Scientist: Which surface of the target, the tRNA(adenine(34)) deaminase from Natronomonas, does this 69-residue minibinder cover?

The target sequence is MPDFERFDHESHMAEAIDLAREAVDRGDRPFGSVLVVGDEVVMRESNRVLTEDDVRRHPELHLAYRALRELDAETRAEAVMYTSTEPCPMCSGGMRYAGFGRVVYSVGADEVVEFAGGEPATRASEILDCPVVGGVANEAGRAVHESFW

The starting binder is GFEFDEDGNLTEEEMERLAEQELEYLRQNPQLYGQELSDEEYESLKQLLVRLFREAQEAEEERERERRQ

Colleague: It covers a patch of helices and loops. The binder's first helix lies against the target's Pro89 and Met90, the following loop reaches toward the target's His58 and Trp149, and the second helix runs from the target's Val55 to Tyr97. Every structure and binding effect here is computed, not observed.

Scientist: Each candidate is built on and compared with the incumbent, the best design so far, and every swap is in the binder. What about methionine in place of Leu10 and glutamine in place of Glu64? Neither original residue has a steady target contact.

Colleague: The pair is predicted to be beneficial and carries forward. The new residues make no steady contact either, so the interface offers no explanation.

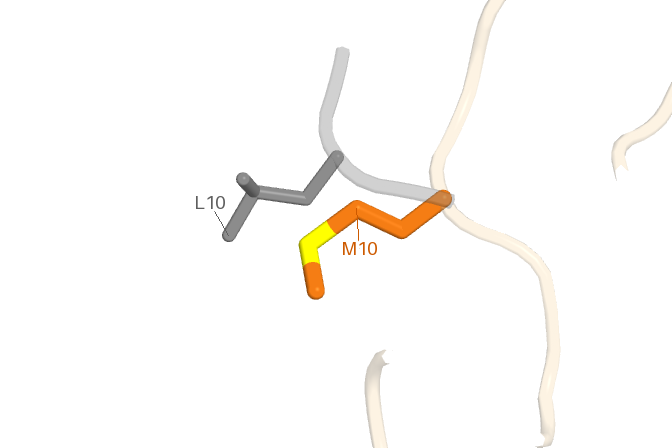
Methionine in place of Leu10, with no target residue near enough to draw; close-ups show old side chains in gray, new ones in orange and target residues in blue. Each close-up shows one of several predicted models, with close polar atoms joined by dashes; the text follows the consensus of the predictions, so the two can differ.

Scientist: And tyrosine in place of Leu37, a loop residue resting on the target's Val55?

Colleague: That is predicted to be severely damaging, so the incumbent stays. The binder cannot be placed reliably. The larger ring may be awkward here, but that is conjecture.

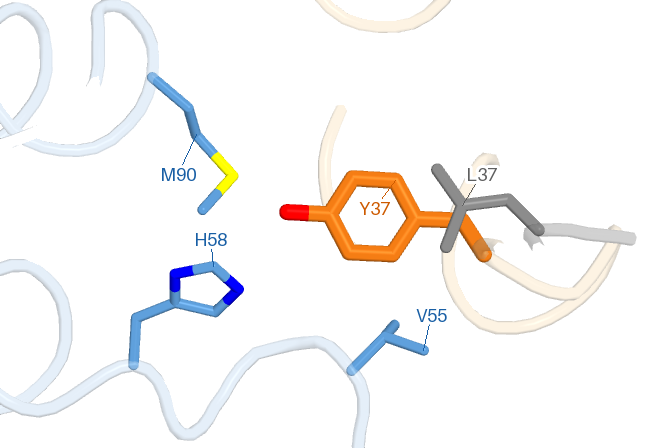
Tyrosine in place of Leu37, overlaid on the earlier pose beside target Val55, His58 and Met90.

Scientist: Take aspartate in place of Glu20, histidine in place of Tyr25 and arginine in place of Gln35. Glu20 has no steady partner. Tyr25 contacts target Pro89, Pro120 and Ala121 and hydrogen-bonds to the Glu119 backbone. Gln35 meets target Val49, Val55 and His58.

Colleague: Together they are predicted to stabilize the complex, and all are kept. His25 hydrogen-bonds to the target backbone at both Glu119 and Ala121, while Arg35 forms a salt bridge with target Asp53. Either polar match could help; Asp20 remains unengaged.

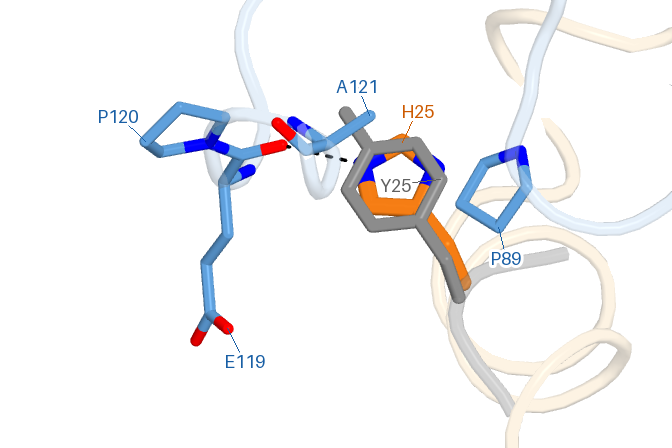
Histidine in place of Tyr25, with target Pro89, Glu119, Pro120 and Ala121.

Scientist: Suppose we put methionine in place of Leu18, isoleucine in place of Leu23 and isoleucine in place of Gln31. Leu18 grazes target Arg96, Leu23 leans on target Met90, and Gln31's backbone hydrogen-bonds to target Arg29.

Colleague: The set is predicted to be strongly deleterious and is dropped. No dependable binding arrangement emerges, so contacts cannot identify the cause.

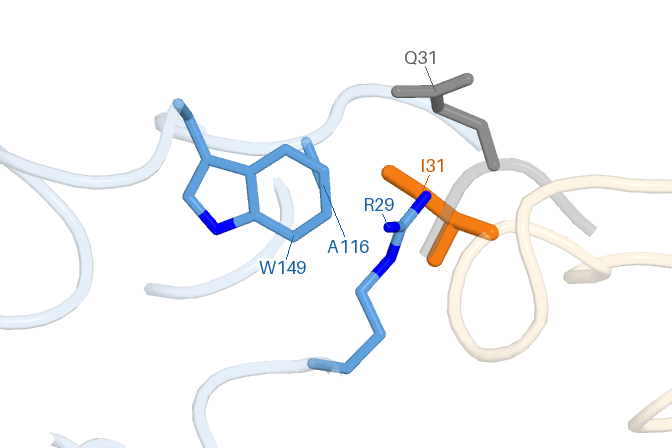
Isoleucine in place of Gln31, overlaid on the earlier pose near target Arg29, Ala116 and Trp149.

Scientist: How about lysine in place of Arg35, lysine in place of Leu45 and tyrosine in place of Phe53? On the target, Arg35 engages Asp53 and Val55, Leu45 contacts Val55, Arg56 and Met90, and Phe53 meets Tyr97.

Colleague: These are predicted to destabilize the complex greatly, and the incumbent stands. Both lysines pair with target Asp53, and Tyr53 hydrogen-bonds to the target's Met90 backbone. But the binder shifts, and its residues 23 and 45 leave that methionine's side. The new polar contacts probably cannot repay the lost hydrophobic packing.

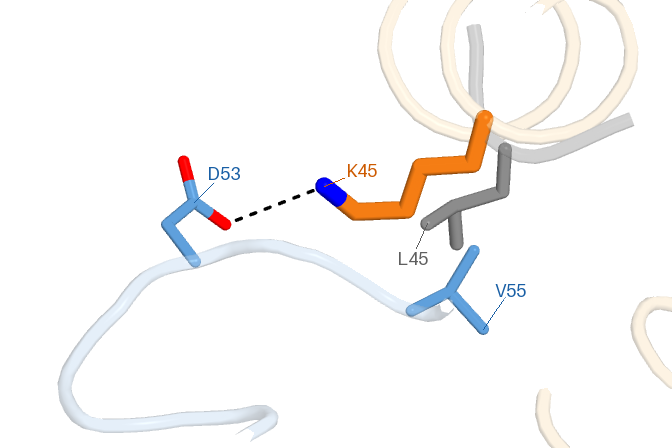
Lysine in place of Leu45, with the old binder overlaid on the new pose near target Asp53 and Val55.

Scientist: What of leucine in place of Glu22, in the first helix? The glutamate touches target Pro89, shares a backbone hydrogen bond with Met90 and forms a salt bridge with Arg96.

Colleague: Leucine is predicted to be advantageous and joins the incumbent. It gives up the salt bridge, keeps the other contacts and adds target Gly93 and Ile127. The binder's Phe2 and Phe4 also settle against target Ile127 and Arg96, respectively. Covering this largely nonpolar patch seems worth more than the charge pair.

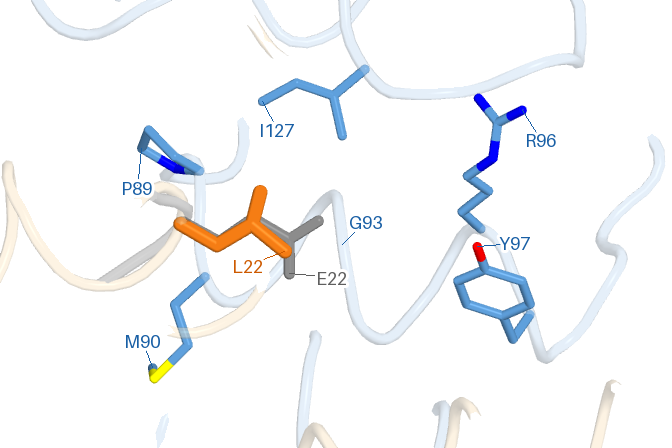
Leucine in place of Glu22, among target Pro89, Met90, Gly93, Arg96, Tyr97 and Ile127.

Scientist: And valine in place of Leu23, which lies against target Met90?

Colleague: That is predicted to be deleterious, so leucine stays. Valine still reaches the methionine, but the binder's His25 loses its bond to target Ala121, and its Leu32 loses target Arg29 and Val112. A shorter side chain, branched near the backbone, may seat the helix differently.

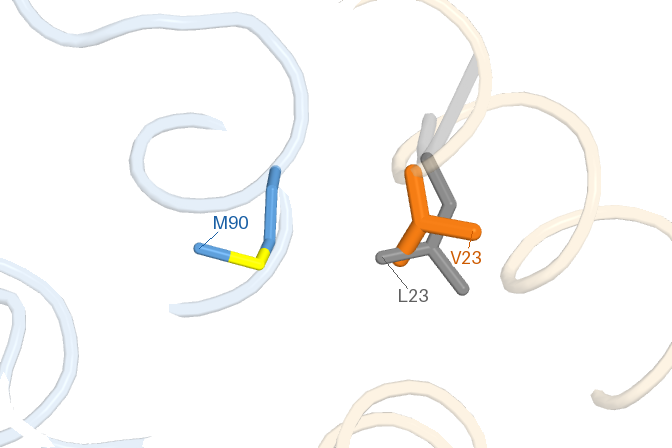
Valine in place of Leu23, beside target Met90.

Scientist: Leu26 also rests on target Met90. What happens with threonine in place of Leu26?

Colleague: It is predicted to be neutral, leaving the incumbent unchanged. Threonine only brushes target Cys88 and Met90, suggesting that close packing matters less at this position.

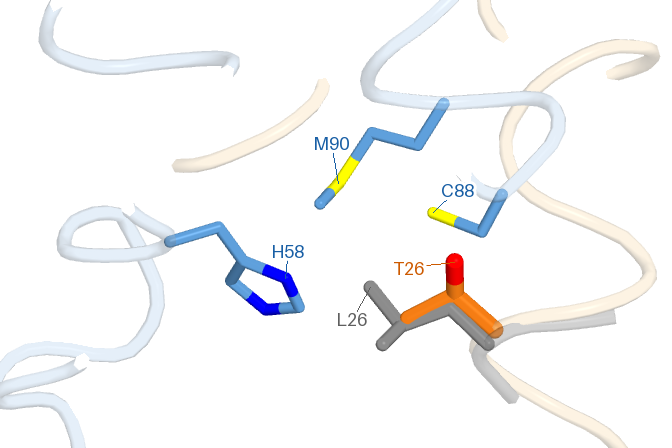
Threonine in place of Leu26, near target His58, Cys88 and Met90.

Scientist: Consider glutamate in place of Leu49 and methionine in place of Phe53. These second-helix residues contact target Met90 and Tyr97, respectively.

Colleague: The pair is predicted to be tolerated, without displacing the incumbent. Glu49 hydrogen-bonds to the target's Gly94 backbone, perhaps offsetting the lost packing, and Met53 preserves nonpolar contact with target Tyr97.

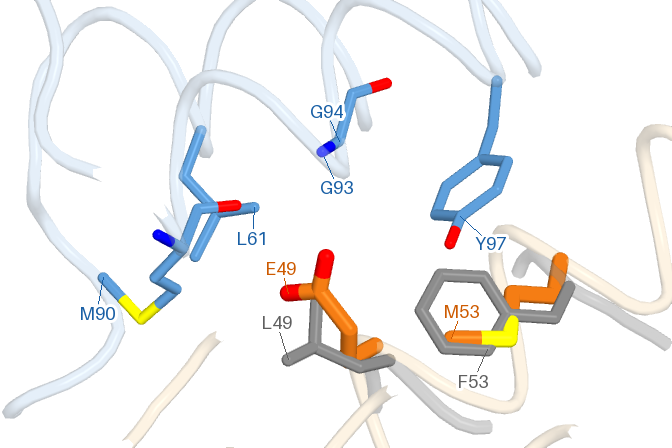
Glutamate in place of Leu49 and methionine in place of Phe53, with target Leu61, Met90, Gly93, Gly94 and Tyr97.

Scientist: What about alanine in place of Asp5, glutamine in place of Glu14 and isoleucine in place of Leu52? The first two lack steady contacts, and Leu52 now only skims target Leu61, Leu68, Gly94 and Tyr97.

Colleague: This combination is predicted to be beneficial and becomes the incumbent. Ile52 nestles against target Tyr65, Leu68 and Gly94. The binder's Arg51 gains a hydrogen bond to target Tyr65, and its Glu55 a salt bridge with target Arg69. A better-seated second helix is plausible, though Ala5 and Gln14 may contribute without touching the target.

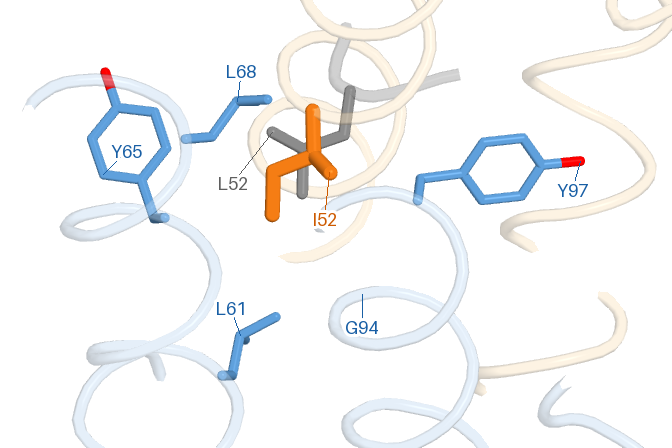
Isoleucine in place of Leu52, among target Leu61, Tyr65, Leu68, Gly94 and Tyr97.

Scientist: Now take tyrosine in place of Leu37, leucine in place of Phe53 and glutamine in place of Glu55. Their present target partners are Val55, Tyr97 and Arg69, respectively.

Colleague: The trio is predicted to be damaging and is set aside. Tyr37 does find a place this time, against target Val49, Val55 and His58, but the binder's Arg35 loses that same Val55. Leu53 keeps target Tyr97, and Gln55 trades the salt bridge for target Leu68. Tyrosine is a suspect, given its earlier result, but is not isolated here.

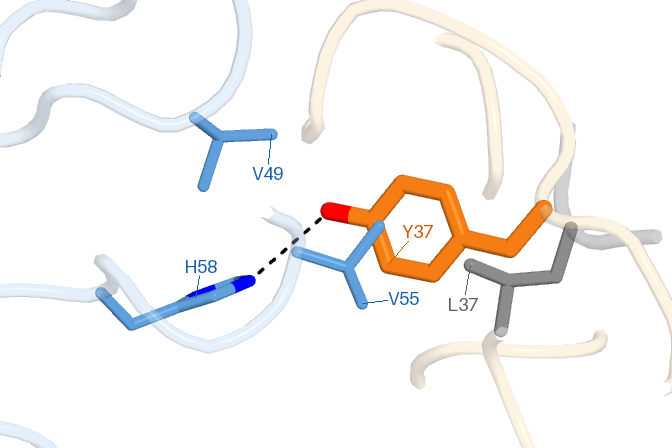
Tyrosine in place of Leu37, with target Val49, Val55 and His58.

Scientist: And leucine in place of Phe4, glycine in place of Gln31 and glycine in place of Ala56? On the target, Phe4 covers Arg96, Tyr97 and Ile127, Gln31 binds Arg29, and Ala56 touches Tyr97.

Colleague: They are predicted to be neutral overall and are not adopted. Contact with target Tyr97 thins, but Leu4 retains its other partners. Gly31 keeps the bond to target Arg29, which needs only the binder's backbone.

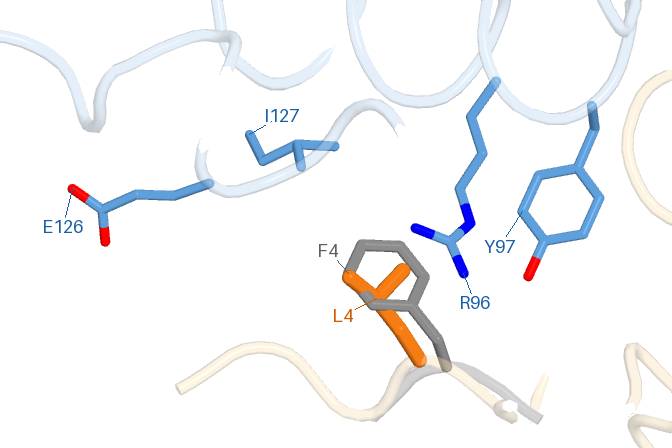
Leucine in place of Phe4, near target Arg96, Tyr97, Glu126 and Ile127.

Scientist: How do valine in place of Phe2, aspartate in place of Glu6 and tryptophan in place of Leu23 fare? Phe2 sits on target Thr122 and Ile127, Glu6 has no steady partner, and Leu23 meets target Met90.

Colleague: They are predicted to be highly damaging, so the incumbent holds. None of the new residues makes steady contact, and the binder's Leu22 loses its backbone bond to target Met90. Valine may be too short and tryptophan too bulky, but their effects cannot be separated.

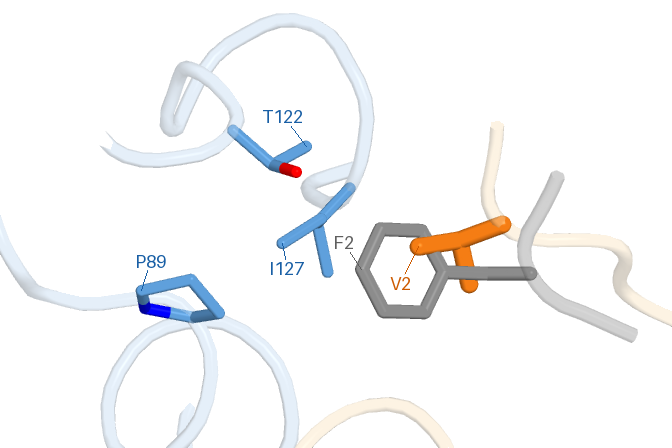
Valine in place of Phe2, near target Pro89, Thr122 and Ile127.

Scientist: Try tyrosine in place of Leu18, glutamine in place of His25 and methionine in place of Leu49. Leu18 now contacts target Tyr97, His25 holds target Pro89, Glu119 and Ala121, and Leu49 meets target Met90.

Colleague: That set is predicted to destabilize the complex and is discarded. Tyr18 keeps its partner, and Met49 adds target Leu61 and Gly93. Gln25, however, bonds to target Thr122 instead of the Glu119 and Ala121 backbone, possibly a poorer anchor.

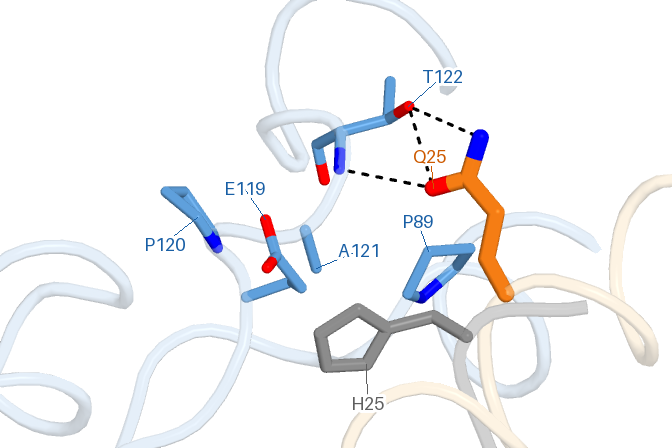
Glutamine in place of His25, with target Pro89, Glu119, Pro120, Ala121 and Thr122.

Scientist: What about arginine in place of Glu66, which has no steady target contact?

Colleague: The charge reversal is predicted to be neutral and is not kept. Arg66 finds no partner either. The binder's Glu55 loses its salt bridge with target Arg69, apparently at little cost.

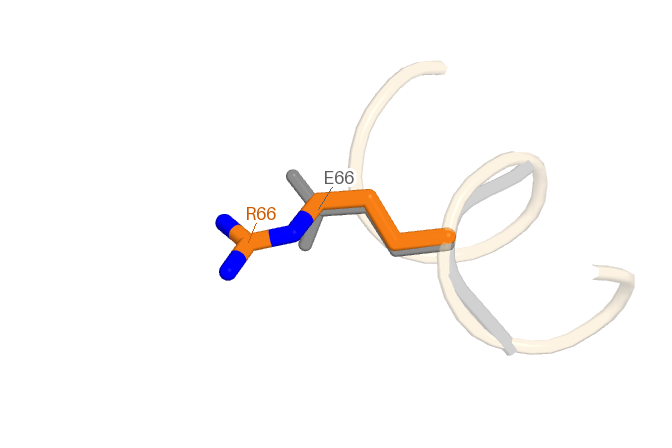
Arginine in place of Glu66, with no target residue near enough to draw.

Scientist: And tyrosine in place of Phe2, histidine in place of Gln31 and glutamine in place of Arg51? Their target partners are Thr122 and Ile127 for Phe2, Arg29 for Gln31, and Tyr65 for Arg51.

Colleague: These are predicted to be tolerated, with no gain over the incumbent. Tyr2 adds a hydrogen bond to target Thr122 and His31 reaches target Ala116, while Gln51 nearly lets go of target Tyr65. Gains and losses may cancel.

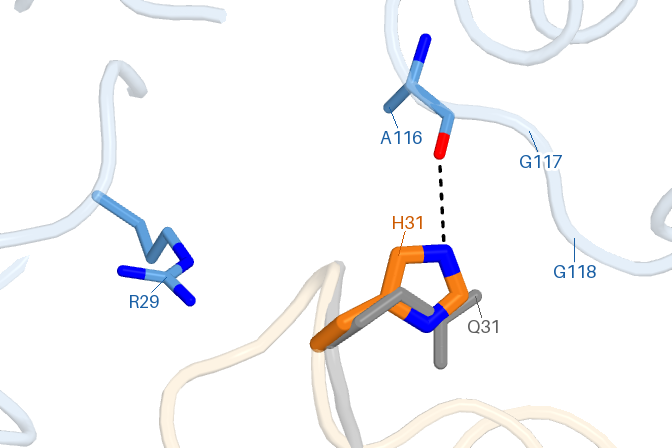
Histidine in place of Gln31, with target Arg29, Ala116, Gly117 and Gly118.

Scientist: What does tyrosine in place of Phe2 do alone, where the ring meets target Thr122 and Ile127?

Colleague: It too is predicted to be neutral, so phenylalanine remains. The packing persists and the hydroxyl bond to target Thr122 forms, but perhaps it merely replaces bonds to water.

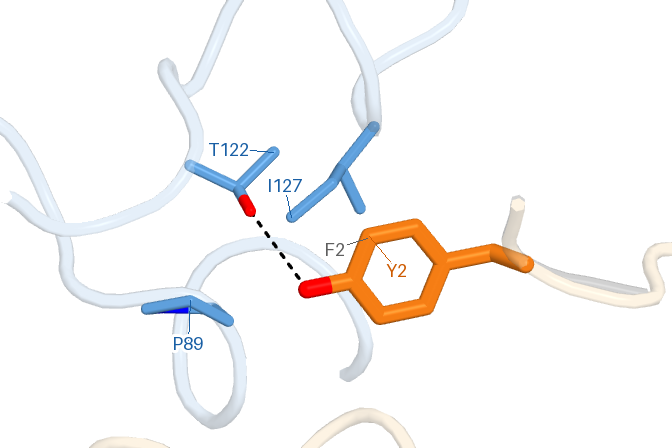
Tyrosine in place of Phe2, beside target Pro89, Thr122 and Ile127.

Scientist: Which design comes out best overall?

Colleague: The incumbent carrying Ala5, Met10, Gln14, Asp20, Leu22, His25, Arg35, Ile52 and Gln64. It is predicted to bind far better than the start, with a confidently modelled interface.

Its sequence is GFEFAEDGNMTEEQMERLADQLLEHLRQNPQLYGRELSDEEYESLKQLLVRIFREAQEAEEERQRERRQ

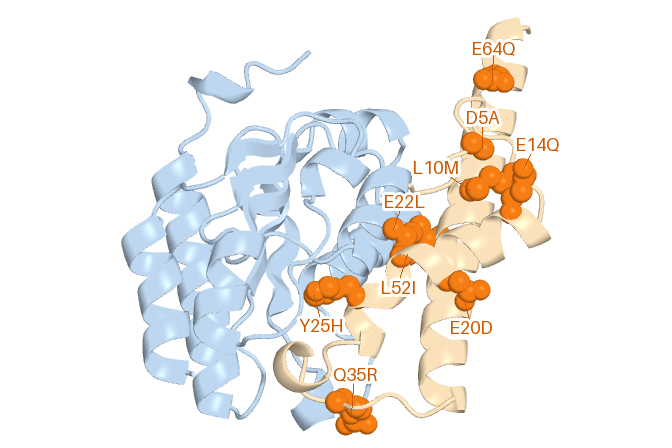
The final complex, with the target pale blue, the binder pale orange and side chains that differ from the start as orange spheres.

Scientist: So what does this target want from a binder?

Colleague: The predictions favor a hydrophobic center: leucine at binder position 22 against target Pro89, Gly93 and Ile127, and leucines at 23 and 45 against target Met90. Around it, they favor leucine at 37 on target Val55, isoleucine at 52 by target Tyr65 and Leu68, and an aromatic ring at 2 on target Ile127. At the rim, histidine at 25 suits the target's loop backbone and arginine at 35 its Asp53. Support for positions 2, 25, 35, 45 and 52 rests largely on grouped swaps.

Binder positions 26, 31 and 66 appear more forgiving. The predictions argue against shrinking Leu23 or putting tyrosine at 37 and, less directly, against bulk at 23, charge at 45, or trading central packing for extra polar contacts.